Fitting a minibinder to redox-active disulfide protein 2

How does a helical binder grip a surface that mixes oily side chains with polar loops? This site on redox-active disulfide protein 2, from Bacillota, offers a phenylalanine, an isoleucine and a methionine beside hydroxyls and backbone groups. Covering nonpolar surface is generally favorable, but taking water away from polar groups has a cost unless they find new partners.

The target sequence: MNRVYKVLGSGCAKCQKLEENLKEALSQNGENAEVEHVTDFAEIARYGVMSTPALVVDENVVSMGKVLTVDEIKNII

The starting design, a 92-residue minibinder: SLRAEIRRLVRQIDRALARYRRIIRRMPAGSFRSRIRRLINIQAYKIAKETARDAKEEVRDNPGLSAAELREIIRMLRRLRQFVRDAIRANQ

Predicted structure:
Amino acid sequence: MNRVYKVLGSGCAKCQKLEENLKEALSQNGENAEVEHVTDFAEIARYGVMSTPALVVDENVVSMGKVLTVDEIKNII
Amino acid sequence: SLRAEIRRLVRQIDRALARYRRIIRRMPAGSFRSRIRRLINIQAYKIAKETARDAKEEVRDNPGLSAAELREIIRMLRRLRQFVRDAIRANQ
């Protein structure tokens, strides 16, 4: 079963960059994973984050308010 | 113009956020349920405020944004405006 990754945020430049970096990190690790970008503000609020962009792995918020680099993501996932 | 529309939307959102903040400040916090409700609204307020500020800065700092990119920002800001208005309505 593949892990599910979510990027929470409005779709702004920061969110796009985090999503790009996430996809690159997954590719470098050889992980076949689902990546979803959550842009609905009510849904984002459900995760309880105080800042975006945020990264969620299998429903666990692992980062918020940062555009993680590819290497930072690899160290977290 | 698309940039003028963005500026108008940001002003509308900022005014709505000022009202929302006043509503949040007056929310009861004497029970566990009311404290959680207040916290959820604080989170929503912070996300919306940050989002509006980020959009304003992105447009200001990037004079080369295409019309398509500006229209995407407009669509997002309209969703944000509605989200803030809905949050205000839910808490009056």

Structures and outcomes here are all computed by a predictive model, with nothing measured at the bench. Each mutant is made from the baseline, the best design so far, and compared with it. Mutations are always in the binder, which meets the target through its second and third helices.

1. R79D reverses a charge on helix 3, where the arginine hydrogen-bonds to the backbone of target T39 and rests against target F41. The predicted effect on affinity is strongly detrimental. The mutant has no reliable pose. Aspartate is shorter and cannot donate that hydrogen bond, which may matter in this starting context.

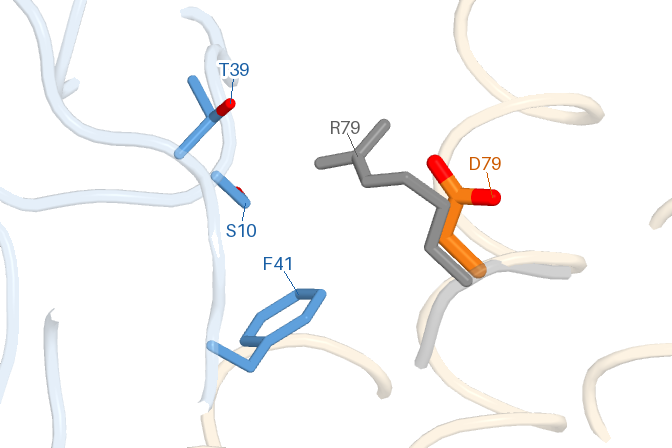
R79D beside target S10, T39 and F41, with the old side chain in gray, the new one in orange and target residues in blue. Throughout, dashed lines are the polar contacts of just the one model drawn; some don't hold up in repeat predictions, and the text doesn't count them.

2. E58W and F83L change a helix 2 glutamate that grazes target C12 and A13, and a helix 3 ring lying against target F41 and A42. The mutant is predicted to fall far short of the baseline. No clear binding arrangement emerges. Added bulk at 58 or lost aromatic packing at 83 could be responsible.

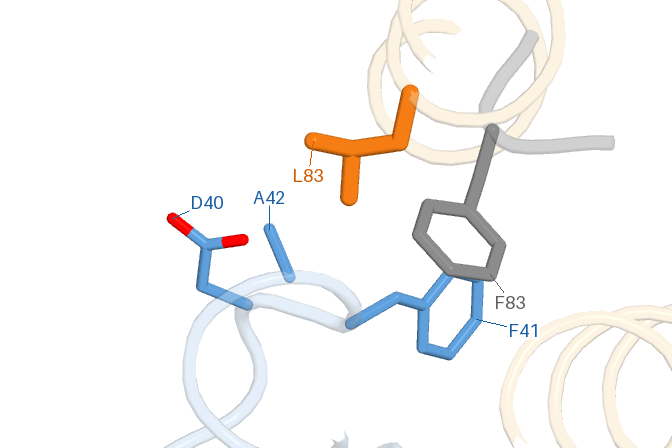
F83L beside target D40, F41 and A42.

3. E50N is paired with R79D. Binder E50, on helix 2, hydrogen-bonds to target S51 and T52, including the T52 backbone, while R79 meets target T39 and F41. Following these mutations, modelled binding is greatly reduced. N50 bonds to target S51 and the backbone of target M50, and D79 only brushes target F41. Losing the links to both T52 and T39 may be more than this interface can absorb.

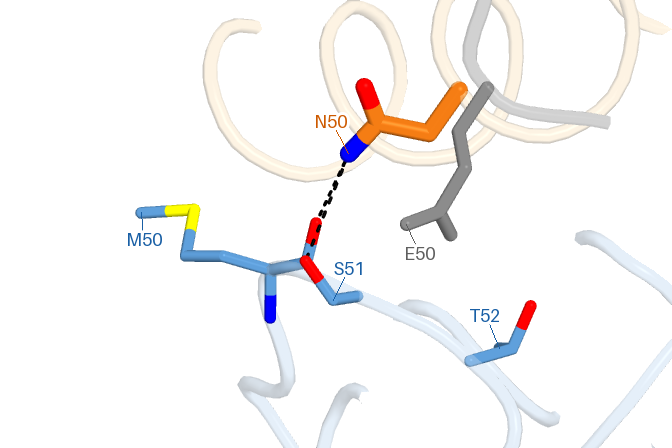
E50N beside target M50, S51 and T52.

4. I47T puts threonine on helix 2, where isoleucine lies along the target loop from V49 to T52. The expected effect on affinity is a large loss. The binder cannot be placed with confidence, suggesting that a small, polar side chain supplies too little nonpolar surface here.

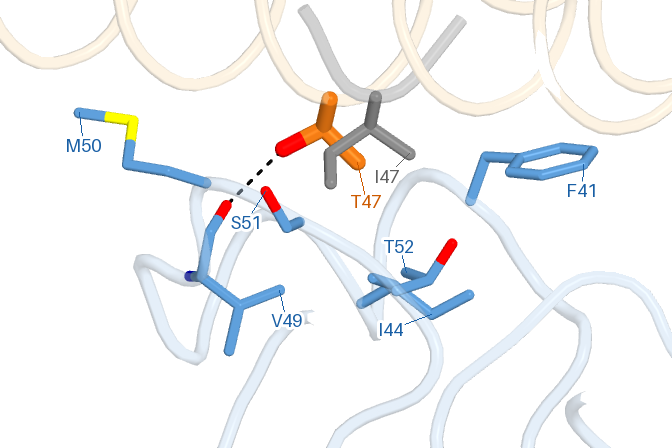
I47T among target F41, I44 and the loop from V49 to T52.

5. K46M replaces a helix 2 lysine that leans on target M50. The mutant outperforms the baseline in the prediction, and K46M is carried forward. M46 touches the same target methionine, so the gain probably comes from chemistry: it keeps a long, flexible chain while removing a charge beside a nonpolar partner.

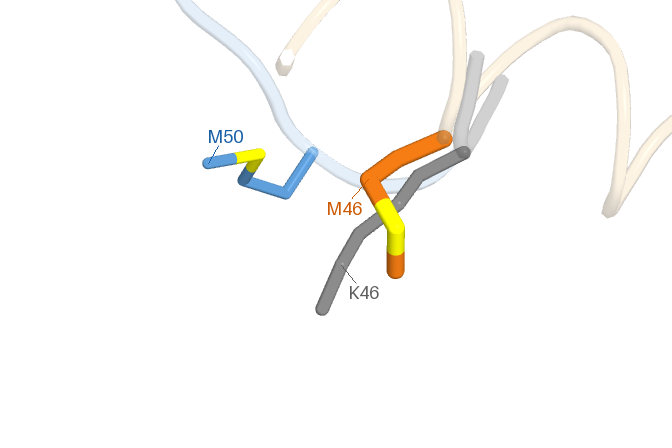
K46M beside target M50.

6. L80Y introduces an aromatic ring on helix 3, where leucine contacts target F41. With this mutation, predicted binding drops sharply. There is no dependable pose to inspect, but tyrosine may be the wrong size and shape for the space beside F41.

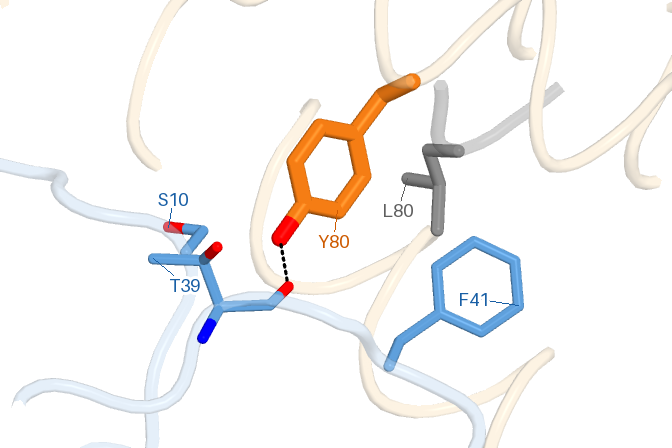
L80Y near target S10, T39 and F41.

7. M46L and F83W alter the methionine against target M50 and the ring against target F41 and A42. Their computed effect on affinity is severely detrimental. No convincing complex forms in the model. Both replacements are hydrophobic, so shape is a plausible problem, though it could lie at either position.

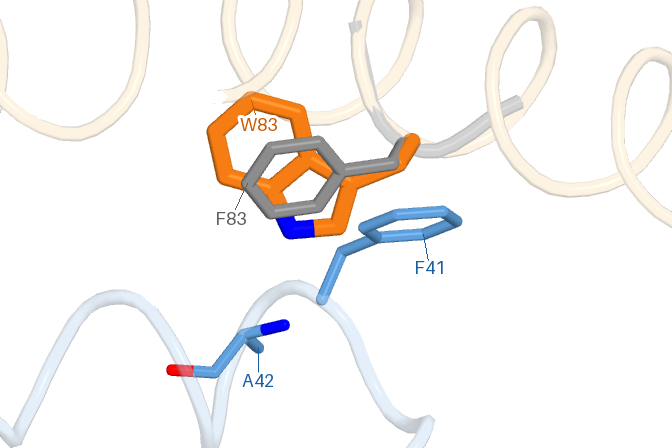
F83W, laid onto the earlier design's pose, beside target F41 and A42.

8. M46K restores lysine at the contact with target M50, while E50S shortens the glutamate bonded to target S51 and T52. The mutant is predicted to underperform the baseline. K46 still meets target M50 and S50 touches target S51, but the hydrogen bonds from position 50 disappear, as does one from binder Q43 to the target G48 backbone. Undoing K46M probably explains some of the loss, and the missing bonds may add to it.

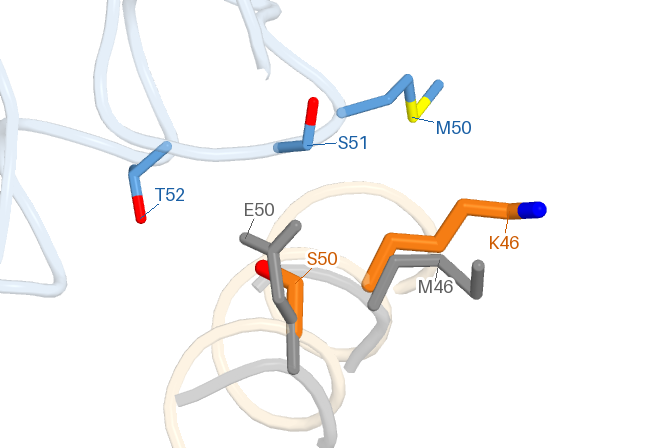
E50S and M46K beside target M50, S51 and T52.

9. L39W enlarges a helix 2 residue that has no consistent contact with the target. Following the mutation, predicted binding is essentially unaltered, and the baseline keeps L39. The tryptophan only skims target G48, so it probably sits too far out to bury useful surface.

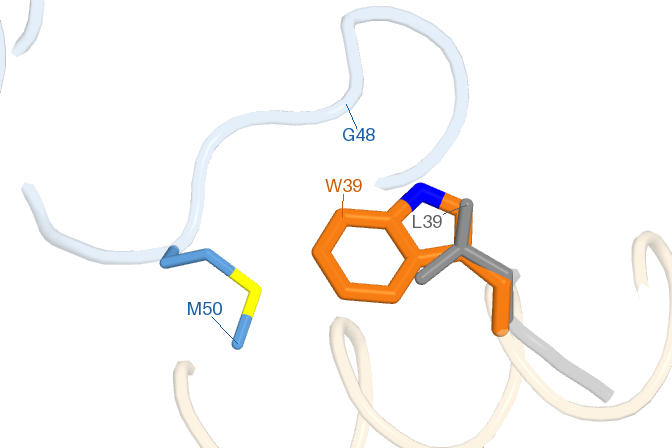
L39W near target G48 and M50.

10. Q43K is combined with R79D. Q43, on helix 2, touches target G48 and M50 and bonds to the G48 backbone; R79 now bonds to the backbones of target S10 and T39 and contacts F41. Little effect on affinity is expected, and neither mutation is kept. K43 preserves the glutamine's contacts, while D79 loses both bonds but stays against target F41. Unlike in mutant 1, aspartate is tolerated, perhaps helped by K43 or the inherited M46.

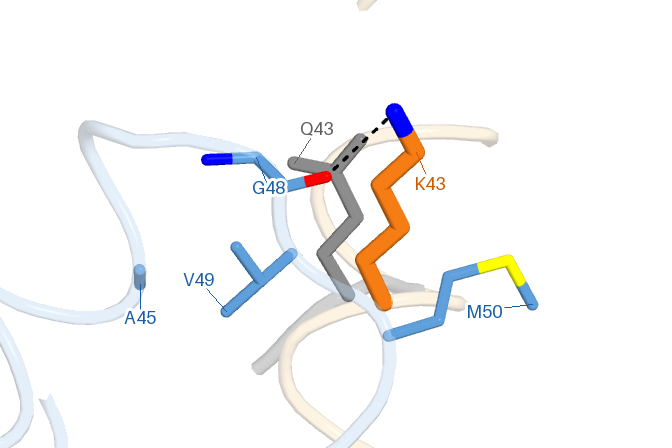
Q43K beside target A45, G48, V49 and M50.

11. R79V puts a small, branched hydrophobe in place of the arginine that reaches target S10, T39 and F41. The binder is predicted to perform far below the baseline. Its placement becomes uncertain. Valine offers no side-chain hydrogen bonds and is a poor helix former, and either could contribute.

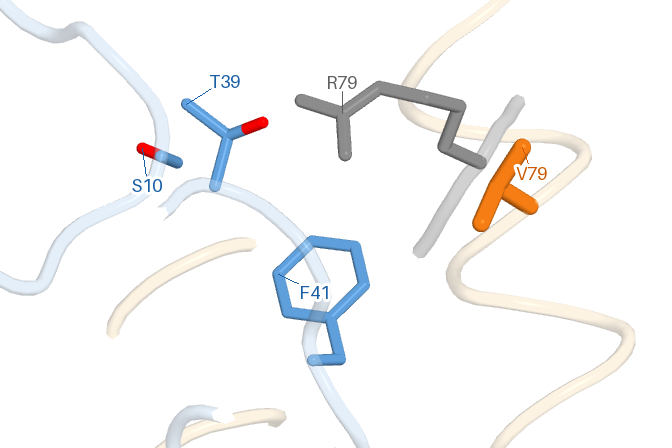
R79V near target S10, T39 and F41.

12. I47L moves the branch point of the side chain lying along target V49, M50, S51 and T52. After this mutation, modelled binding is enhanced, and L47 joins the baseline. Leucine keeps target M50 and reaches I44 and A45 on the target helix, while binder F83 also gains target A45. Hydrogen bonds from Q43 to target G48 and from E50 to target T52 are lost, so better nonpolar fit appears to outweigh them.

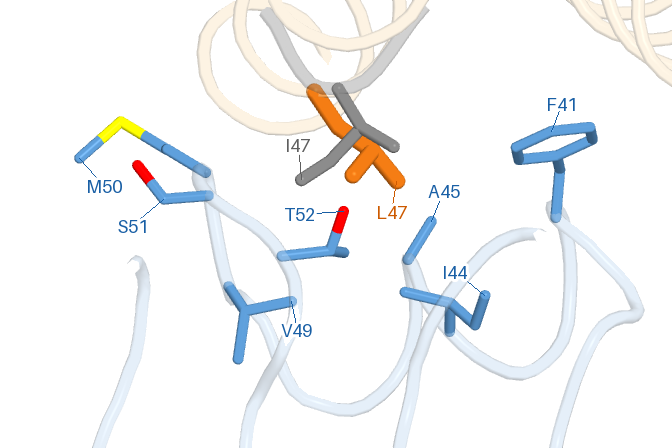
I47L among target F41, I44, A45 and the loop from V49 to T52.

13. M46A trims the side chain against target M50, and F83Q puts an amide where the ring covers target F41, A42 and A45. The predicted cost in affinity is large. The model finds no trustworthy pose. Stripping nonpolar surface from two contacts is a likely cause, though their shares cannot be separated.

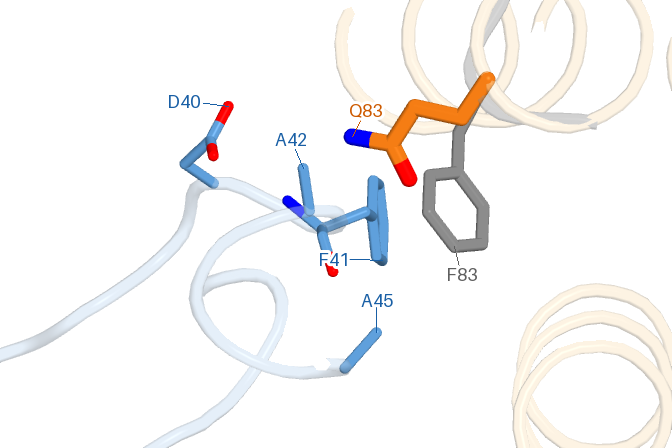
F83Q, laid onto the earlier design's pose, near target D40, F41, A42 and A45.

14. D54S accompanies F83L. D54, on helix 2, began in a salt bridge with target K14 but now just grazes target T52; F83 contacts target F41, A42 and A45. The mutant trails the baseline badly in the prediction. Its binding geometry is unresolved. Both mutants containing F83L fare poorly, which points toward a need for the ring, although neither tests it alone.

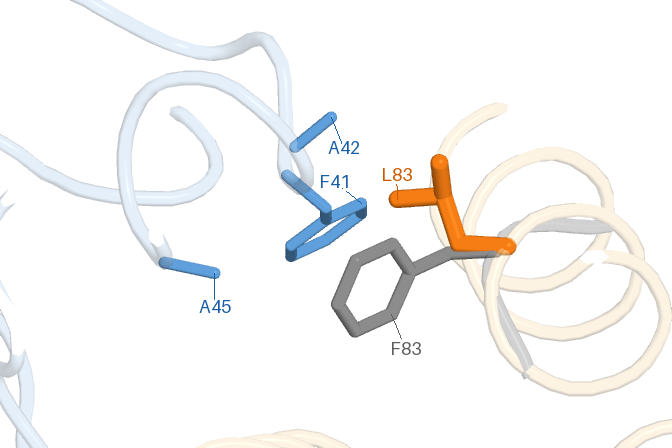
F83L, laid onto the earlier design's pose, beside target F41, A42 and A45.

15. R79I substitutes isoleucine for the arginine that touches target F41 and bonds to the S10 and T39 backbones. With this change, computed binding is much weaker. I79 still meets target F41, but the bonds are gone and binder F83 loses target A45. As with valine, a nonpolar side chain branching close to the backbone seems to fit poorly here.

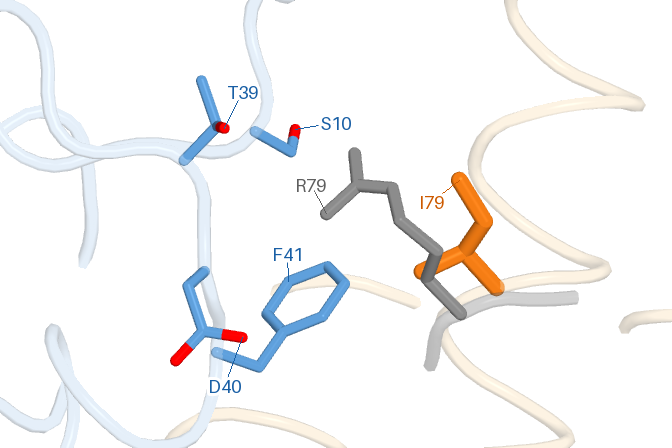
R79I near target S10, T39, D40 and F41.

16. L80M exchanges the leucine against target F41 for an unbranched side chain. The expected effect on affinity is strongly unfavorable. M80 retains that contact, but neighboring R79 loses its bonds to the target S10 and T39 backbones. Together with L80Y, this suggests that leucine's shape helps seat helix 3.

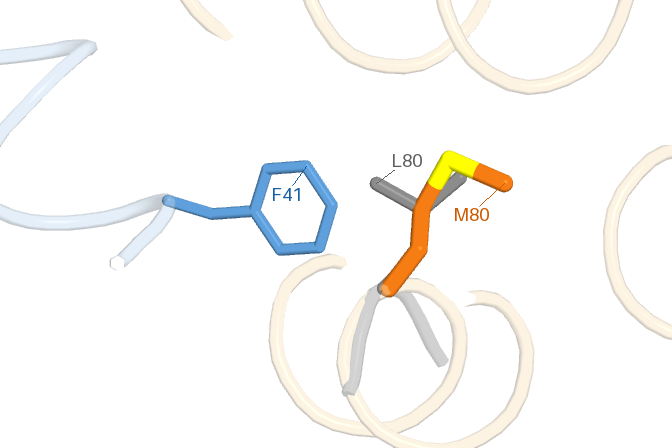
L80M beside target F41.

17. L47F places a ring where leucine nestles against target I44, A45 and M50. The mutant is predicted to underperform the baseline by a wide margin. F47 touches target F41, I44, M50 and T52 but gives up A45, and binder R79 loses its bond to target S10. The larger ring may nudge the binder out of position even as it reaches new neighbors.

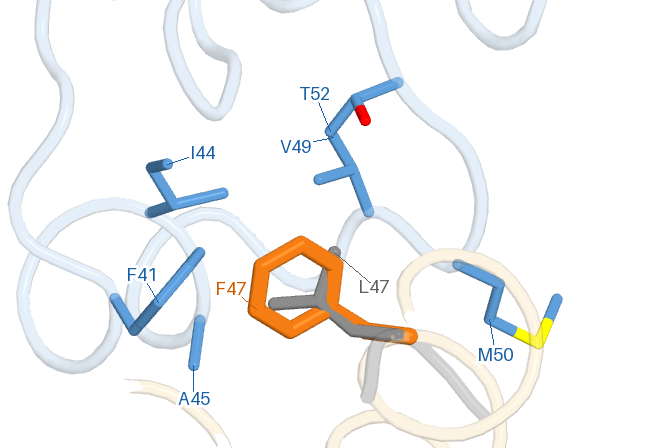
L47F among target F41, I44, A45, V49, M50 and T52.

18. E50N and R79D are paired on the current baseline, where E50 rests against target S51, and R79 contacts target F41 and bonds to the S10 and T39 backbones. Following these mutations, predicted binding is enhanced, and both are kept. N50 hydrogen-bonds to the backbone of target M50, D79 lies against target F41, and binder M76 gains target G11. The same pair did far worse in mutant 3, before M46 and L47 were present. With L47, E50 had already lost its bond to target T52, so replacing it may now cost less, though neither mutation can be credited alone.

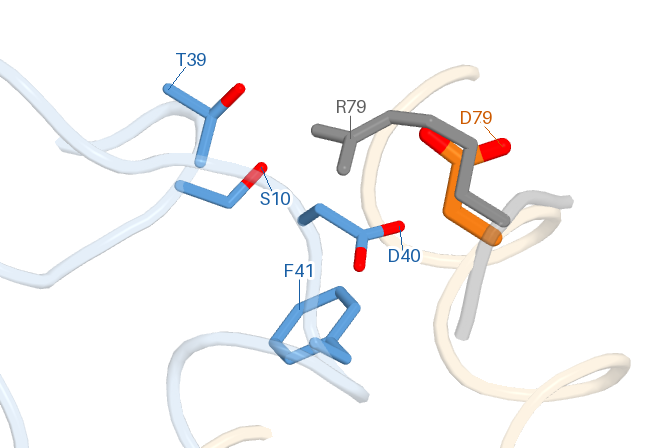
R79D beside target S10, T39, D40 and F41.

The best design overall is mutant 18, which carries K46M, I47L, E50N and R79D. It has a confidently modelled interface and is predicted to bind far better than the start.

Its sequence: SLRAEIRRLVRQIDRALARYRRIIRRMPAGSFRSRIRRLINIQAYMLAKNTARDAKEEVRDNPGLSAAELREIIRMLRDLRQFVRDAIRANQ

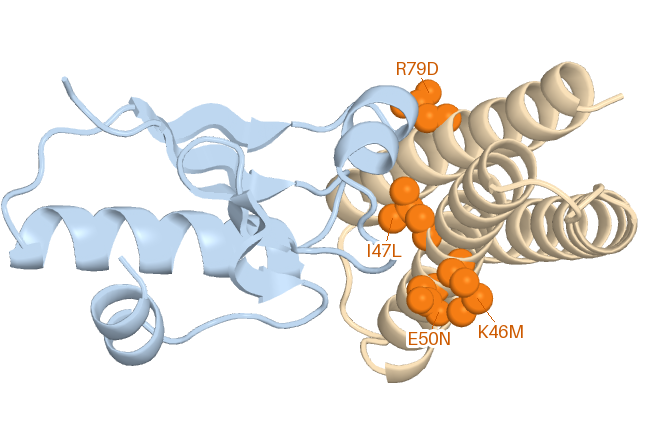
The whole final complex, with the target in pale blue, the binder in pale orange and side chains that differ from the start as orange spheres.

The predictions favor a binder that covers target F41 and M50 with closely fitted nonpolar side chains. On helix 2, that means methionine over lysine at 46, against target M50, and leucine at 47, spanning target I44, A45 and M50. Around target F41 sit binder T51, M76, D79, L80 and F83. Leucine is preferred at 80, and phenylalanine appears best at 83, though it was only changed alongside other residues.

Polar preferences depend on that packing. With M46 and L47 in place, the predictions favor asparagine at 50, bonded to the target backbone, together with aspartate at 79, a pair they reject in the starting design. They argue against threonine or phenylalanine at 47, valine or isoleucine at 79, and tyrosine or methionine at 80, and show no reward for extra bulk at 39. At this site, a hydrophobic side chain is favored only where its shape also fits.